The target was a ricin B lectin domain-containing protein from Polymorphospora rubra, possibly a single domain of it.

Target sequence: MRKVWKIAATMTLPAIAVLGLSTLTKTDSPNSSTPAPPATRSNSIVDTTAAGPFNIYNPVTGKCMDLVGAGAGRPGDPVIQYTCDNTEADNQRWYVDYRRGFSSFTIRNAKSGLCVDLPGTAAPANGTALIQRTCTPSPNDNQLFYFEDELLRNVKGDSCVAGADGNGATLGTYICLVADDHWWQLLW

Starting minibinder sequence: MQEADFLNFVMALAEELGAKGVKYHRVGRLRATITLPDGRRYLLTMFPNEDNPDSPIVEIEPYDDQ

A model of the two together, with the target as the first chain:
């Protein structure tokens, strides 16, 4: 009884509507051979593709990743958690910038243009605080993250961003434990 | 494997449908839940496209969660 559609992500939205999403009565699994729209092309050495902006939401704390204050802040300012609301939405919106061919991304604040960072270039120690800093999408830096089973993990340290206690608390990375305050989701 | 393309595709689809919101999460594969204005929800799952790695396959199904 469940209807399942399989489509290429480059299909146009009118084609998706024709596939019956708007009707939900079709069991059709169309074998579309429509020429793919032009894929996003990138010839740059450091290819990134942005998605967003999103709230980065912790379903356990009910808080969103945020910057201290209401403005863009400065490099080195802490990354905090705060109540997800419109009065602070300007600095609670983040882009995820994927490197081409990788599941890892940098996390860039929509207001400041700066990226979530763990200070230094070595694997971060347990409890290292998140800051914002000039974006450096290099595997030699500590700005690459990825999701695994709703954990937001730092590539270099293989550590997890944890929820904190209360509004304004600085977020940090910790050894990935089976703890539900390490869960993060992207909301749009 | 183009997770950004998936995220952007889902956002465009959600806008076309007038969705109330989208939640992205990863359980094995990257997934999205679209909530329509009338409360109906759809689960989208990203799969690799071996014929075109820049264009992931998206599985779409009605989502009737608890």

All structures and binding outcomes were computed predictions, not measurements.

The combined N8R, Y24F and V27G changes severely compromised predicted affinity for the target. Binder N8, on the helix, had hydrogen-bonded to the backbone of target A50, while binder Y24, on the first strand, had rested against target F54 and L186. The binder's loop residue V27 had only grazed the target. The design could not be placed reliably, so no single change could be blamed, and the start remained the running best.

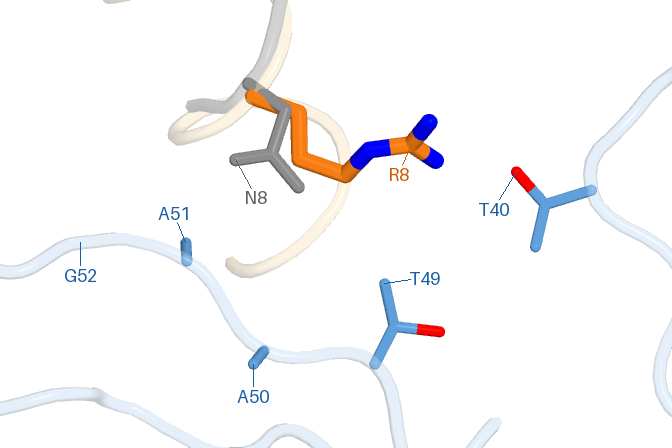
N8R overlaid on the earlier pose near target A50 and A51, with the old side chain gray, the new one orange and target residues blue. These views use one predicted model apiece and draw its polar contacts as dashes; some don't hold up in repeat predictions, and the text doesn't count them.

With V22W, G28H and S55R, the binder likely ranked far below the running best. Binder V22 had paired its backbone with target W188, and binder G28 and S55 had hydrogen-bonded to target D149 and T10, respectively. Each replacement was bulkier, making crowding plausible, but no dependable pose emerged to confirm it.

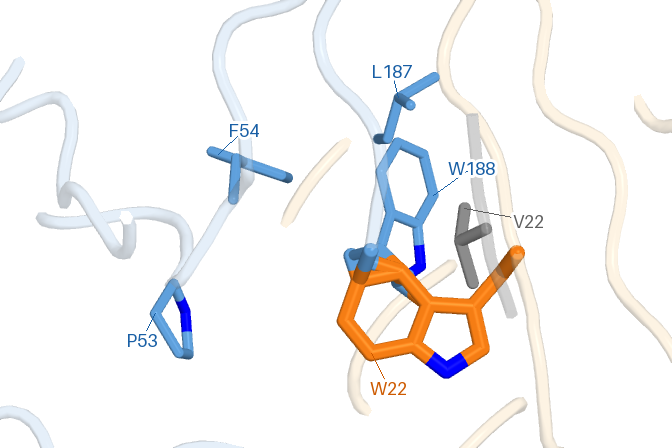
V22W with target F54, L187 and W188.

Following L13I and D54P, the complex showed greatly impaired binding in the prediction. Binder L13 had lain against target L13 and I16, whereas binder D54 had scarcely reached target R100. Isoleucine suits helices less well than leucine, and proline restricts a loop, so the binder's own shape may have suffered. The new contacts were uncertain.

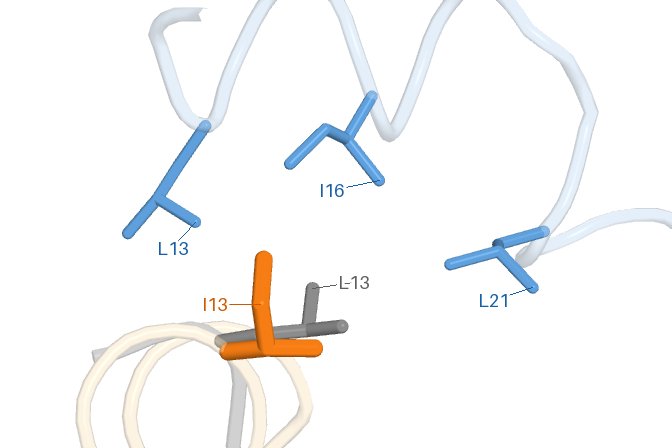
L13I overlaid on the earlier pose, with target L13, I16 and L21.

For the design carrying E3R, L7E and Y42E, the predicted verdict was a much poorer binder. Binder E3 had hydrogen-bonded to target Y98 and S103, binder L7 had nestled among target A51, F54 and Y98, and binder Y42 had touched target L24. No trustworthy pose was found, though putting carboxylates against these hydrophobic surfaces was probably costly.

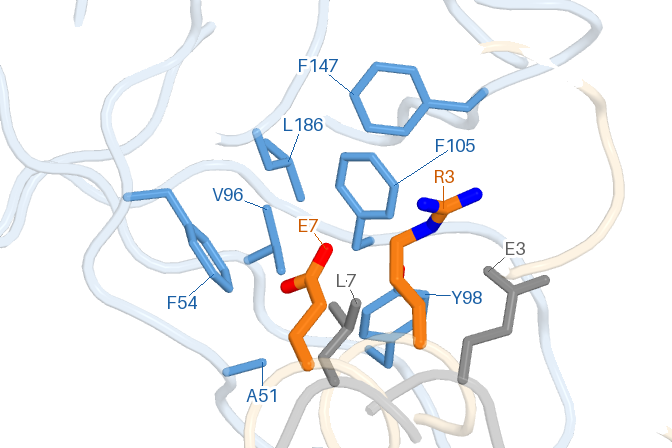
E3R and L7E overlaid on the earlier pose, with target A51, F54 and Y98.

When introduced together, E16M, S55R and E59Q impaired modelled binding. Binder E16 had touched target L13, binder S55 had hydrogen-bonded to target T10, and binder E59 had formed a salt bridge with target K6. Losing that charge pair may have mattered, but the placement was too uncertain to tell. The start was still the running best.

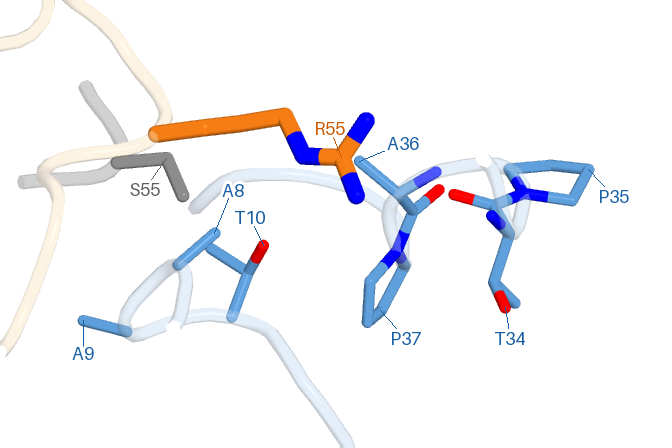
S55R overlaid on the earlier pose, with target A8, A9 and T10.

The R26Q change boosted predicted affinity. On the binder's first strand, R26 had leaned on target F147 and hydrogen-bonded to the backbones of target F147, D149 and E150. The shorter, neutral glutamine only brushed D149. The binder shifted, bringing its L7 onto target L186 and its V27 onto target F147 and L186, while its helix lost some packing elsewhere. Better coverage of this hydrophobic patch may have outweighed the lost bonds. R26Q was carried forward.

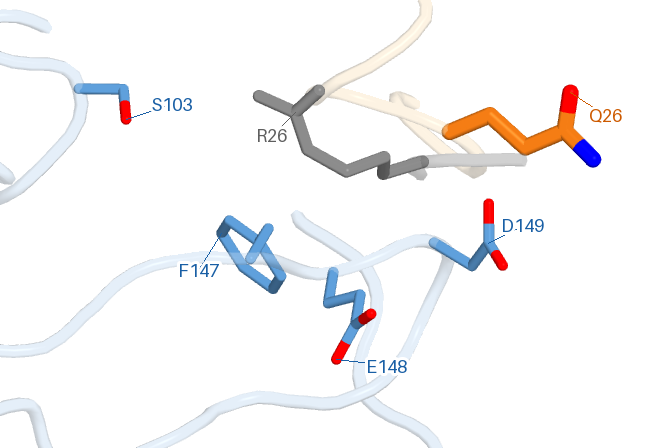
R26Q with target F147, E148 and D149.

With L7Y and V22F, the binder was expected to rank far below the running best. Binder L7 had sat among target A51, F54, Y98 and L186, and binder V22 against target W188. Aromatic rings may have been too large for these sites, although the design had no reliable pose to show it.

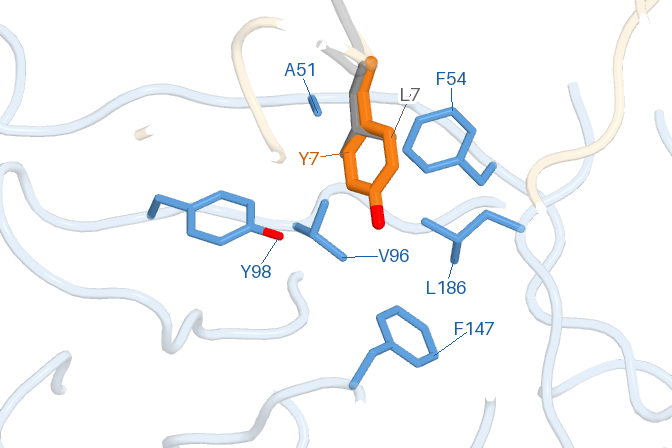
L7Y with target A51, F54, Y98 and L186.

Following M11K, K23F and H25Y, the complex showed improved computed binding. Binder K11 kept methionine's contacts with target G52, F54 and W188, presumably through its aliphatic stem. Binder K23 had lain against target Q185 and L187, but F23 reached target F54, L186 and W188 and paired with the L186 backbone. Binder Y25 engaged target F147, D149 and the E150 backbone, whereas histidine had made only glancing contact.

The first strand appeared to have slipped by one residue: binder F23 took over the starting role of Y24, and binder G21 inherited V22's backbone bond to target W188. A hydrophobic ring at position 23 plausibly favored this register, though no change was tested alone. All three entered the running best.

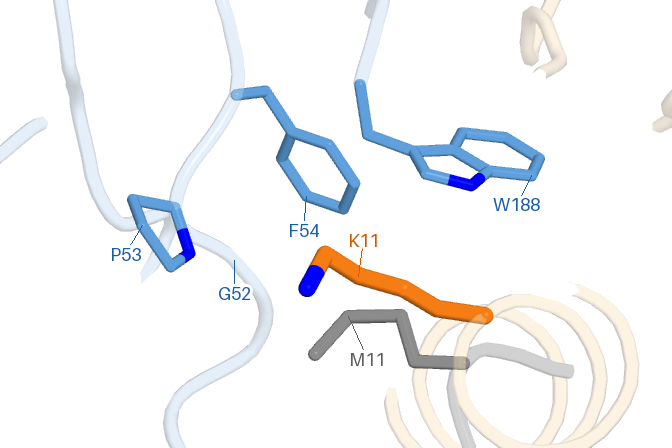
M11K with target G52, F54 and W188.

For the V22I design, the computed verdict was a roughly equivalent binder. Binder V22 had touched target Q185 and L187, and isoleucine retained only L187. Both side chains are β-branched and suit a strand, and the extra carbon apparently added nothing. Valine stayed.

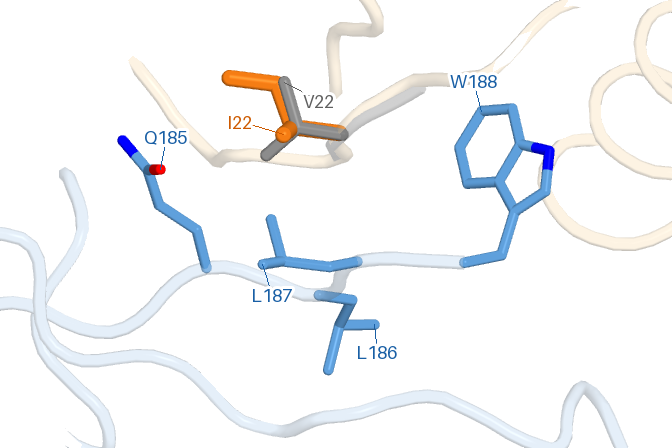
V22I with target Q185 and L187.

When introduced into the running best, G21A, Y24F and Y25P sharply impaired predicted binding. Binder A21 kept the backbone bond to target W188 and added packing there, while binder F24 kept target Q185 but lost E150. Binder P25 still met target F147 and bonded to E150, but no longer touched D149. The pose moved, and binder L7 and K11 came away from target F54. Proline may have distorted the strand and thereby displaced the helix. None of these changes was kept.

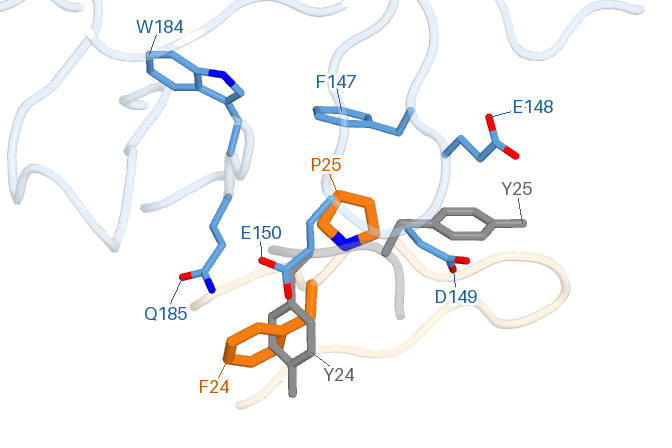
Y25P and Y24F with target F147, D149, E150 and Q185.

The F23S and E61R changes heavily compromised expected affinity. Binder S23 gave up phenylalanine's hold on target F54, L186 and W188, backbone pairing included, and merely skimmed target E150 and Q185. Binder E61 had formed a salt bridge with target R2, while the like-charged arginine found no lasting partner. Either loss could have contributed.

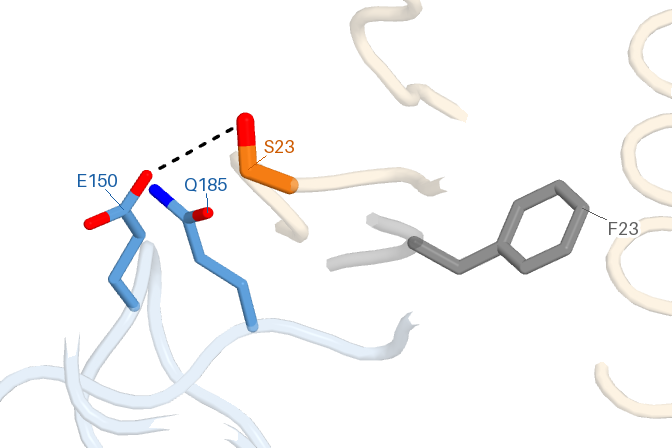
F23S with target E150 and Q185, the old binder overlaid on the new pose.

With G21A and Y25F, the binder likely ranked above the running best. Binder A21 preserved the backbone bond to target W188. Binder F25 kept target F147 and the E150 backbone bond, and exchanged target D149 for L186, so removing the hydroxyl may have let the ring settle into more hydrophobic surroundings. Elsewhere, binder E15 gained contact with target W188 as binder F23 lost it. The credit could not be divided, and both changes were carried forward. G21A had now appeared in both a poorer and a better design, suggesting that its companions had caused the earlier drop.

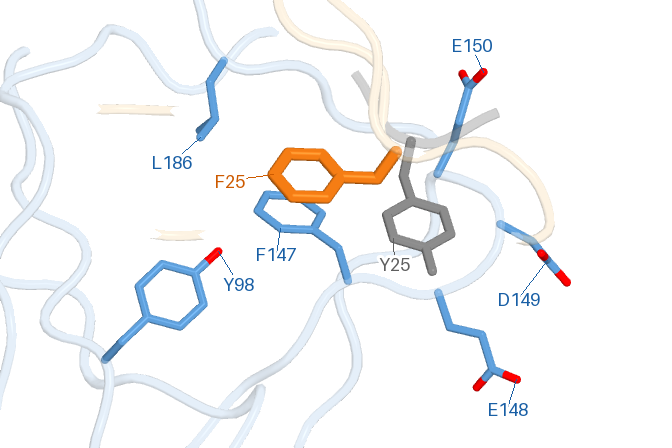
Y25F with target F147, D149, E150 and L186.

Following M1F, P56V and E59R, the complex showed weaker modelled binding. Binder residue 1 moved from target Y98 and F102 to T48, T49 and R100. Binder P56 had paired with the backbone of target A9, and binder E59 with the charge of target K6, but neither replacement held a steady contact. In the shifted pose, binder V58 also lost its backbone bond to target I7, suggesting that the fourth strand had partly peeled away.

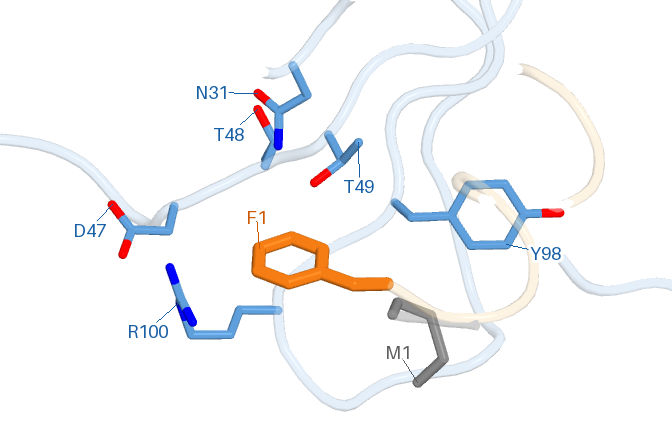
M1F with target T48, T49, Y98 and R100, the old binder overlaid on the new pose.

For the K11Q and F23K design, the predicted verdict was an impaired binder. Binder Q11 kept target W188 but lost G52. Binder residue 23 left target F54 and L186 for Q185 and L187, and the backbone bond to target W188 passed from binder A21 back to V22. The strand had apparently returned to its old register, which may explain the decline.

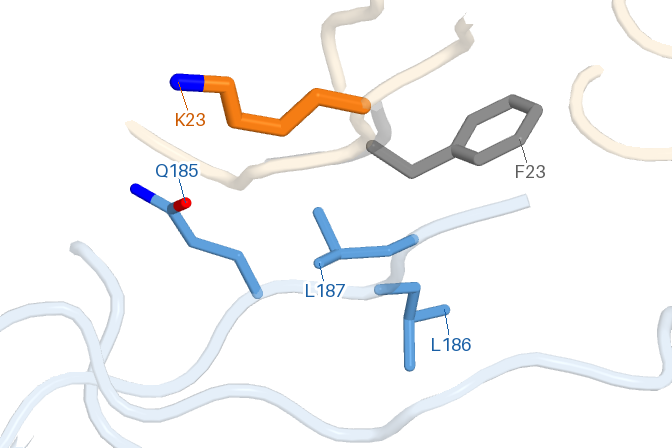
F23K with target Q185, L186 and L187, the old binder overlaid on the new pose.

When introduced together, A21G, F23K and Q26R greatly impaired computed binding. Binder G21 hardly reached target W188, and binder K23 again lay against target Q185 and L187, leaving target F54 to binder Y24. Binder R26 recovered its contacts with target F147 and E150, but binder L7 lost target L186. The restored hydrogen bonds did not seem to compensate for reverting to the old arrangement.

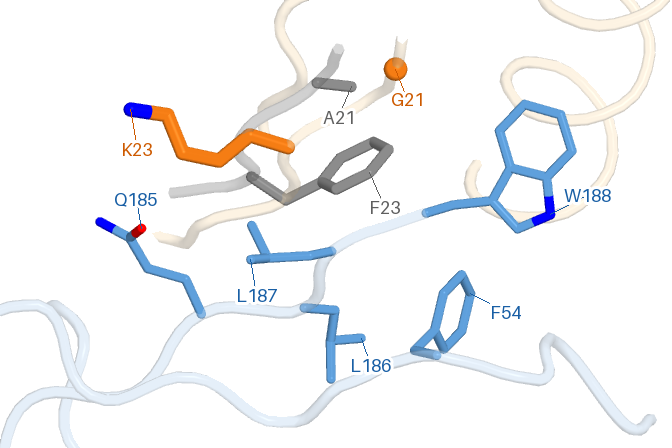
F23K and A21G with target F54, Q185, L187 and W188.

The best design overall carried M11K, G21A, K23F, H25F and R26Q, and was predicted to bind far better than the start.

Final sequence: MQEADFLNFVKALAEELGAKAVFYFQVGRLRATITLPDGRRYLLTMFPNEDNPDSPIVEIEPYDDQ

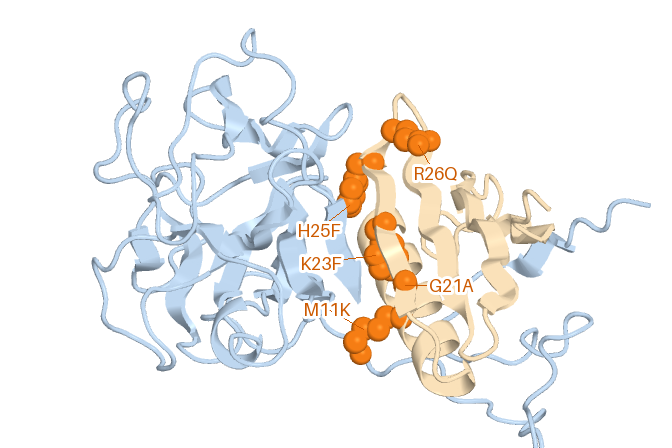
The final complex, with the target pale blue, the binder pale orange and side chains that differ from the start as orange spheres.

The predictions favored a binder that paired strands with two parts of the target and covered the hydrophobic surface around target F54, F147 and L186. On the binder's first strand, that meant phenylalanines at 23 and 25, a small residue at 21 bonding to the backbone of target W188, valine or isoleucine at 22, and glutamine rather than arginine at 26. Only that last gain was isolated by a single change.

On the binder's helix, the favored design kept a medium-sized hydrophobic L7 against target F54 and Y98, hydrogen-bonding E3 and N8, and a long side chain at 11 beside target W188. Binder P56, V58 and I60 paired with the backbone of target A9, I7 and W5, with acidic binder E59 facing target K6. Although seen only in combined changes, the features the predictions disfavored were charge or aromatic bulk at binder position 7, large rings at 22, lysine or serine at 23, proline at 25, and loss of the negative charge at 59.